Biochemist: The target is an anti-sigma factor antagonist from a Gammaproteobacteria bacterium.

Target sequence: MTVWRTRNEPDRHRARRSNARHATPAVLGLTCRQEAPMEIATERDGGTLLLTVSGRIDGLNAHEFQDSATGAIEDADGHVILDFENVSYISSAGLRAVLLIAKTVRERHAQFAVCSLTKLVDEVFRISGFDNIVPIHETRAAAVAAAQR

Starting minibinder: GILRVFVKLKSGRILERRVPESDAKPFFEGEPKYKFTLERDGIKVEAIVLLDGDHALVTLRLPNGEVLAFDVPIELEDGEKVLRVDVSKPNQ

A model of the two together, with the target as the first chain:
Amino acid sequence: MTVWRTRNEPDRHRARRSNARHATPAVLGLTCRQEAPMEIATERDGGTLLLTVSGRIDGLNAHEFQDSATGAIEDADGHVILDFENVSYISSAGLRAVLLIAKTVRERHAQFAVCSLTKLVDEVFRISGFDNIVPIHETRAAAVAAAQR
Amino acid sequence: GILRVFVKLKSGRILERRVPESDAKPFFEGEPKYKFTLERDGIKVEAIVLLDGDHALVTLRLPNGEVLAFDVPIELEDGEKVLRVDVSKPNQ
């Protein structure tokens, strides 16, 4: 029971409770490979909510990703940052989730940014045109610094 | 097959583009990706379209340079896929 979730604690959502240690097969339904469960860790400093996302974001978990991120937002959060340092892959369904999360943040009159894109995920953002839709920072430190201004 | 895309601007002007489905390039998991321009009466809108399941993710660059993204359903009309994007509506 912790009021504070550790980053090593599996997400309490659907994927953790089933059989993560038995479900490591690389084979997915149509084309997706699942190498690690998707997890979100929450940190807060002042009016900034930092969501550290890990794993792959694909059609199997994009809805869960969206729900978890939006559910973490509180009224006092003036800035929401998605830290993608540990995100190895994002599909078109994941991009849709990012768009919808950004919309939710905007509706709450807060600011949204993403940071620490891996080379592959950065290319996904560029090819889709998403680099012109959401603010992207090279590092977590840069994103946090921008939120303090 | 044909992908038909309609974009309604804030002015009420409607732009249409018919894109052969054979023009698609695979996105990272094979999702069909299209990149094209819609044009009417000197007004040009650049589009990137990703089809994924029963929805499309549409990114538009408007004449004023503004870039917007939309999540719209893929409609089937007479065997053709149809996307309808209204720039004035909050559905992104």
């Amino acid at each position: 029971m912790t009021v504070w979730r550790t980053r090593n604690e599996p997400d309490r959502h659907r994927a953790r409770r089933s059989n993560a240690r038995h479900a490591t097969p690389a084979v997915l339904g149509l084309t997706c490979r699942q190498e690690a469960p998707m997890e979100i860790a929450t940190e807060r400093d002042g009016g900034t909510l930092l969501l550290t996302v890990s794993g792959r974001i694909d059609g199997l978990n994009a809805h869960e990703f969206q729900d978890s991120a939006t559910g973490a937002i509180e009224d006092a959060d003036g800035h929401v940052i998605l830290d993608f340092e540990n995100v190895s892959y994002i599909s078109s369904a994941g991009l849709r989730a990012v768009l919808l999360i950004a919309k939710t943040v905007r509706e709450r009159h807060a600011q949204f940014a993403v940071c620490s894109l891996t080379k592959l995920v950065d290319e996904v953002f560029r090819i889709s045109g998403f680099d012109n839709i959401v603010p992207i920072h090279e590092t977590r430190a840069a994103a946090v610094a921008a939120a303090q201004r | 097959g044909i992908l038909r895309v309609f974009v309604k601007l804030k002015s009420g002007r409607i732009l249409e583009r018919r894109v052969p489905e054979s023009d698609a390039k695979p996105f990272f998991e094979g999702e069909p990706k299209y990149k094209f321009t819609l044009e009417r009466d000197g007004i040009k809108v650049e589009a990137i379209v990703l089809l994924d399941g029963d929805h499309a993710l549409v990114t538009l660059r408007l004449p004023n340079g503004e870039v917007l993204a939309f999540d719209v359903p893929i409609e089937l009309e007479d065997g053709e896929k149809v996307l309808r994007v209204d720039v004035s509506k909050p559905n992104q």

Structural biologist: All the structures and binding outcomes here are computed predictions, not measurements.

Biochemist: What does F28L/E31Y do to the binder?

Structural biologist: It is predicted to diminish binding. In the parent, loop residue Phe28 rests against the target's helical Glu123, Val124 and Ile127, while Glu31 on strand 4 hydrogen-bonds to target Ser92. A smaller hydrophobe and a bulky ring may fit these sites poorly, but the variant has no reliable placement to confirm that.

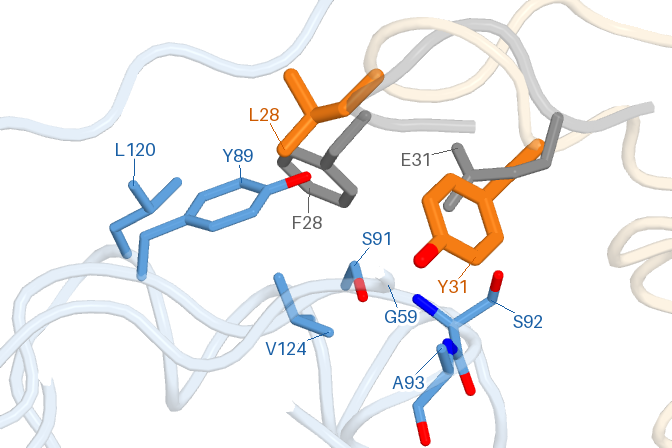
F28L/E31Y near target Tyr89, Ser92 and Val124, with old side chains gray, new ones orange and target residues blue. In every panel, a dashed line is a polar contact in that particular model; the text follows the consensus of the predictions, so the two can differ.

Biochemist: And F28P/K33R/L68K?

Structural biologist: This is predicted to boost binding greatly, and it becomes the parent. On strand 4, Arg33 keeps lysine's contact with target Ile127 and adds a hydrogen bond to its backbone, plausibly helped by arginine's reach. Pro28 only grazes the target, as does position 68 on strand 7 before and after. Binder Ala69 also gains contact with target Phe130. No single change can be given the credit.

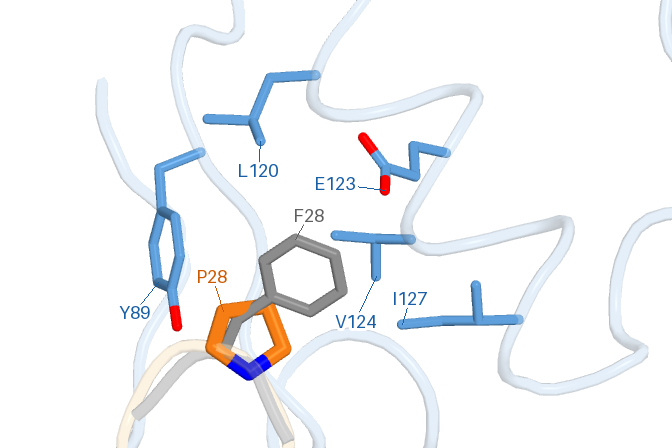
F28P beside target Tyr89, Val124 and Ile127.

Biochemist: How does E31R/L50M/R61A fare?

Structural biologist: Predicted binding diminishes. Arg31 loses glutamate's hydrogen bonds to target Ser92, perhaps because that site prefers an acceptor. Met50 on strand 5 and Ala61 on strand 6 settle against target Ser128 and Trp4 respectively, but binder Phe27 lets go of target Leu95 and Ser128.

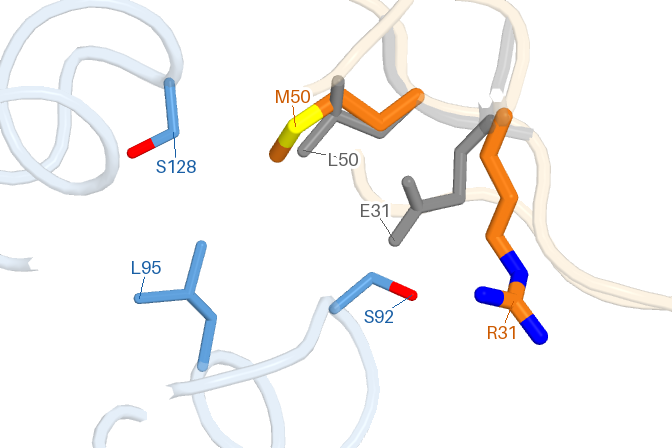
L50M and E31R with target Ser92, Leu95 and Ser128.

Biochemist: What about E31S/L57K/F70L?

Structural biologist: It is expected to diminish binding sharply, with no dependable bound arrangement. The parent's Leu57, on strand 6, lies against target Leu95 and Phe130, where burying a lysine is probably costly. Ser31 also has less reach than glutamate, while the replaced Phe70 on strand 7 only brushes target Leu99.

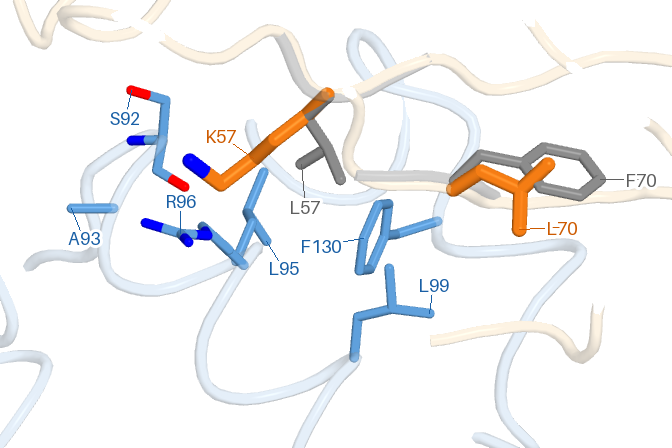
L57K and F70L near target Leu95, Leu99 and Phe130.

Biochemist: And F27L/D71E?

Structural biologist: The pair is predicted to diminish binding. Phe27 on strand 3 touches target Ser92, Leu95, Val124, Ile127 and Ser128, of which leucine keeps only Ile127. Glu71 on strand 7 preserves aspartate's salt bridge to target Arg96. The binder shifts, bringing its Pro28 onto target Leu120 and its Ala69 off target Phe130. Which change is responsible is unclear.

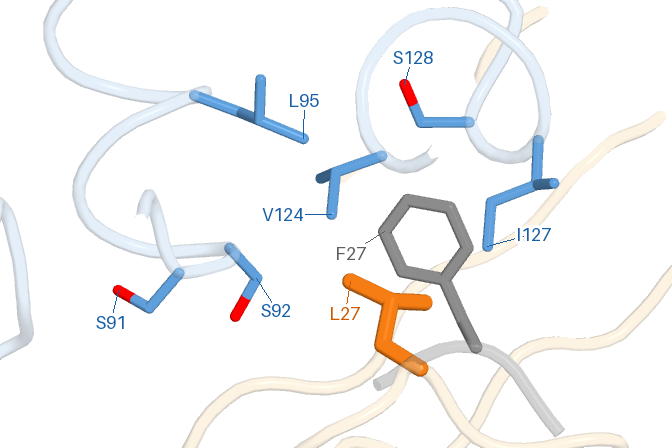
F27L among target Leu95, Val124, Ile127 and Ser128.

Biochemist: What happens with L57W/K68S?

Structural biologist: Modelled binding is greatly diminished, and the binder cannot be placed with confidence. Its Lys68 hardly meets target Ile133, so I suspect Trp57, which may be too bulky for leucine's spot against target Leu95 and Phe130.

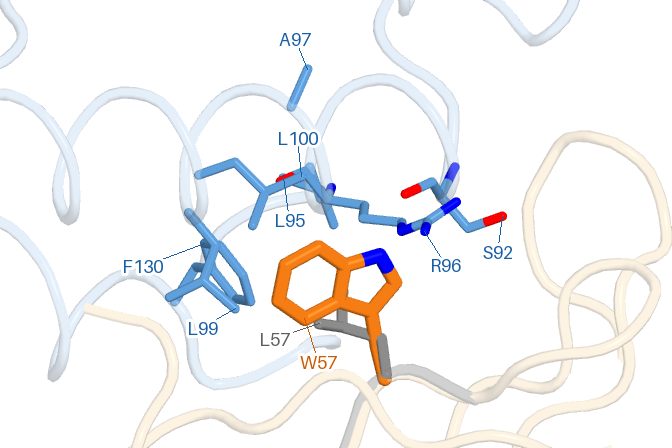
L57W near target Leu95, Arg96 and Phe130.

Biochemist: How about E29M/K68Q?

Structural biologist: This is predicted to diminish binding. Met29 in the loop leans on target Tyr89 as glutamate does, and Gln68 still just skims target Ile133. The binder moves, but these contacts don't explain the loss.

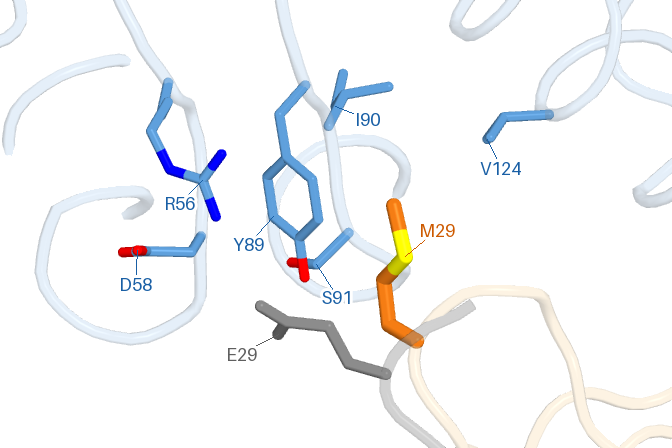
E29M with target Arg56, Asp58 and Tyr89.

Biochemist: And F27V/V45I?

Structural biologist: Predicted binding diminishes steeply. Val27 retains only target Ile127 from phenylalanine's contacts, and position 45 on strand 5 has no stable partner either way. Short, branched valine may fit poorly, or Ile45 may disturb the binder's own packing.

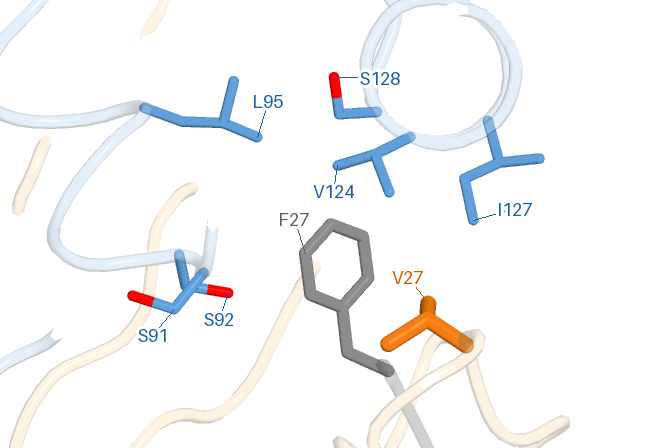
F27V with target Leu95, Val124 and Ile127.

Biochemist: What does E29H/E31Y/L50R give?

Structural biologist: Much diminished binding is predicted, without a trustworthy docked position. The variant replaces the glutamates that meet target Tyr89 and Ser92, and puts a long, charged arginine where Leu50 lightly touches target Ser92, Leu95 and Ser128. Any of these could contribute.

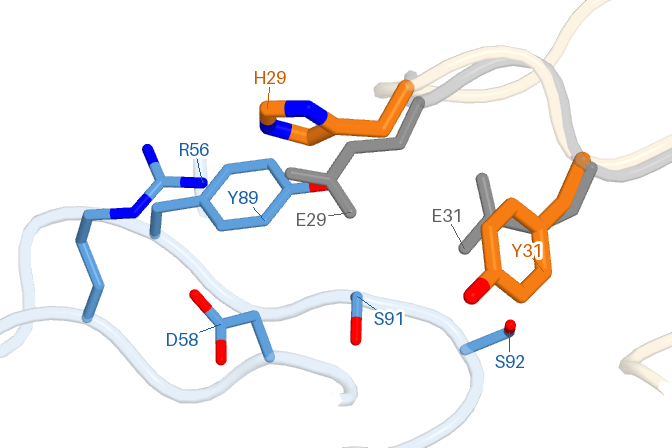
E31Y and E29H near target Arg56, Tyr89 and Ser92.

Biochemist: What about D23S/F27L?

Structural biologist: It is predicted to boost binding greatly and becomes the parent. Leu27 again keeps only target Ile127, and the binder shifts, its Pro28 gaining target Leu120 and its Ala69 losing target Phe130. This time binder Glu29 also gains a backbone hydrogen bond to target Tyr89, and binder Asp52 meets target Ala93. Loop position 23 makes no lasting contact before or after. Since F27L/D71E goes the other way, the accompanying change evidently matters, with Ser23 perhaps acting indirectly.

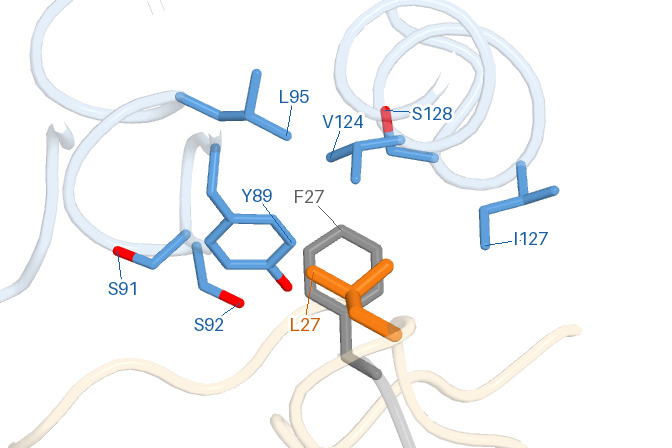
F27L near target Tyr89, Leu95 and Ile127.

Biochemist: And S22A/K35P?

Structural biologist: A boost in binding is predicted, so this is now the parent. Neither position 22, in a loop, nor 35, on strand 4, steadily touches the target in either form. The binder resettles and its Asp71 gains contact with target Leu100. Proline's restricted backbone might contribute, though the contacts cannot establish that.

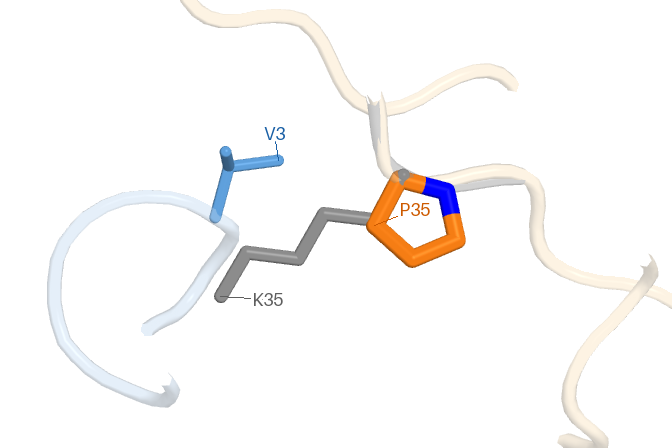
K35P with target Val3.

Biochemist: How does F36Y/A47L do?

Structural biologist: It is predicted to diminish binding severely. These positions, on strands 4 and 5, lack steady target contacts before and after, so the larger side chains may distort the binder itself. As it shifts, its Pro28 loses target Tyr89, Leu120 and Val124. A new hydrogen bond from binder Tyr34 to target Asn132 and contact between binder Asp52 and target Ser92 apparently don't compensate.

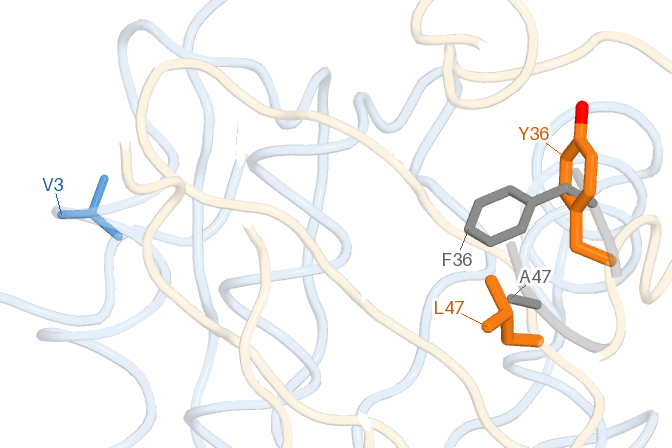
F36Y/A47L with target Val3.

Biochemist: What about P26L/T59I?

Structural biologist: Expected binding is far diminished, and no convincing complex emerges. The parent's Thr59, on strand 6, hydrogen-bonds to the backbone of target Ser128 and nestles against target Gly129 and Ile133. Isoleucine has no hydroxyl to offer there. Pro26 on strand 3 scarcely reaches target Ile127, but replacing it could alter the binder's backbone.

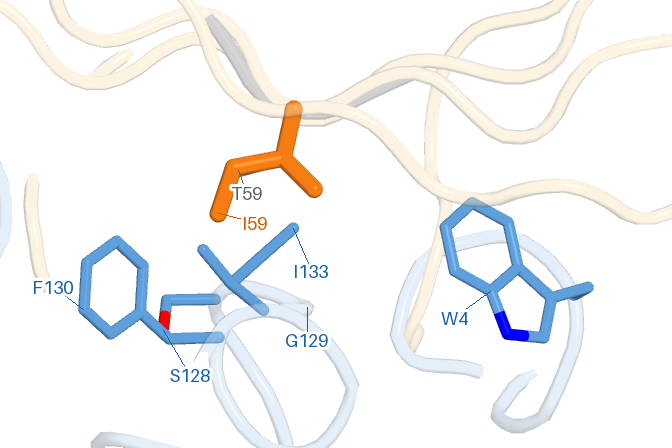
T59I beside target Ser128, Gly129 and Ile133.

Biochemist: And P28R/E29D/R61L?

Structural biologist: These are predicted to diminish binding heavily, leaving the binder's position uncertain. In the parent, Pro28 fits against target Tyr89, Leu120 and Val124, a largely nonpolar patch that may not suit arginine. Binder Glu29 forms a salt bridge with target Arg56, which the shorter aspartate might miss. Binder Arg61 has no consistent contact to lose.

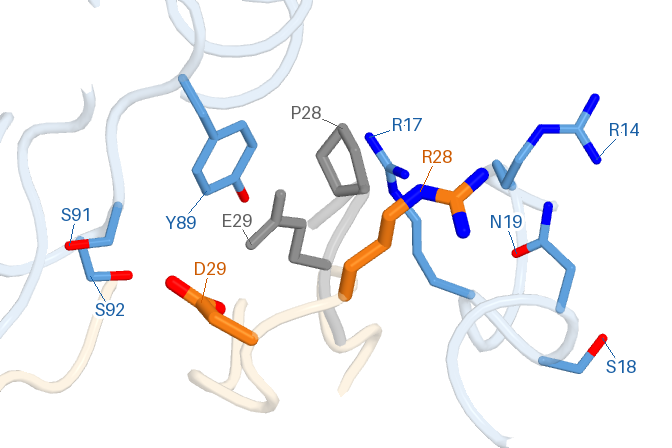
P28R and E29D with target Tyr89, Ser91 and Ser92.

Biochemist: What does K25E/T37V/S88N do?

Structural biologist: Predicted binding is essentially unchanged, and the parent stays. These positions, on strand 3, on strand 4 and in a loop, make no persistent target contact in either version, which may be why even a charge reversal is tolerated.

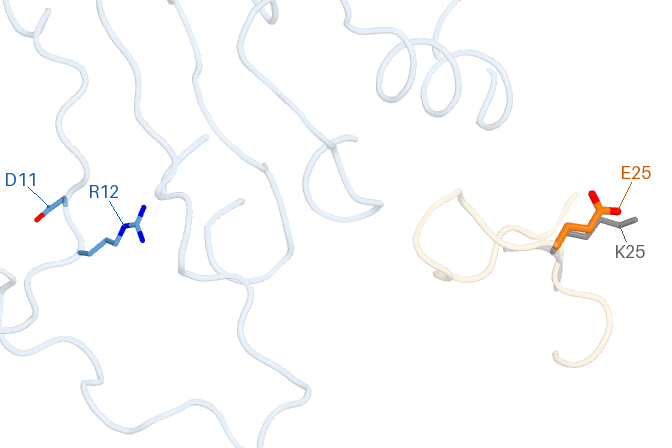
K25E with target Asp11 and Arg12.

Biochemist: Which design comes out best overall?

Structural biologist: The one carrying S22A/D23S/F27L/F28P/K33R/K35P. It is predicted to bind far better than the start, with a confidently modelled interface.

Final sequence: GILRVFVKLKSGRILERRVPEASAKPLPEGEPRYPFTLERDGIKVEAIVLLDGDHALVTLRLPNGEVKAFDVPIELEDGEKVLRVDVSKPNQ

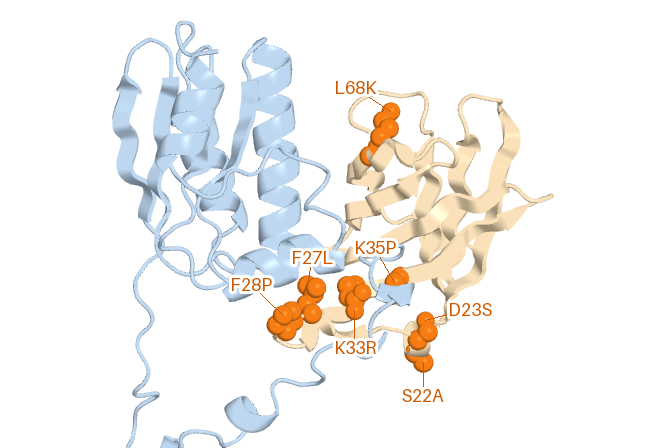
The whole final complex, with the target pale blue, the binder pale orange and side chains that differ from the start as orange spheres.

Biochemist: So what does this target want from a binder?

Structural biologist: The predictions favor modestly sized nonpolar side chains against its helices and neighboring loops: binder Leu27 on target Ile127, Pro28 on Tyr89, Leu120 and Val124, Leu57 on Leu95 and Phe130, and Val67 and Ala69 on Ile133.

Around these, they favor acidic side chains, with binder Glu29 facing target Arg56, Glu31 at the backbone of target Ser92, and Asp52 and Asp71 flanking target Arg96. Binder Arg33 and Thr59 supply hydrogen bonds to the target backbone at Ile127 and Ser128.

They disfavor variants that put charge or bulk at binder position 57, remove the hydroxyl at 59, replace Glu29 or Glu31, place valine at 27 or arginine at 28, or enlarge 36 and 47. Each of those changes comes with others, so the individual warnings are inferences. Positions outside the interface deserve attention too, since changes there can shift the whole binder and move predicted binding either way.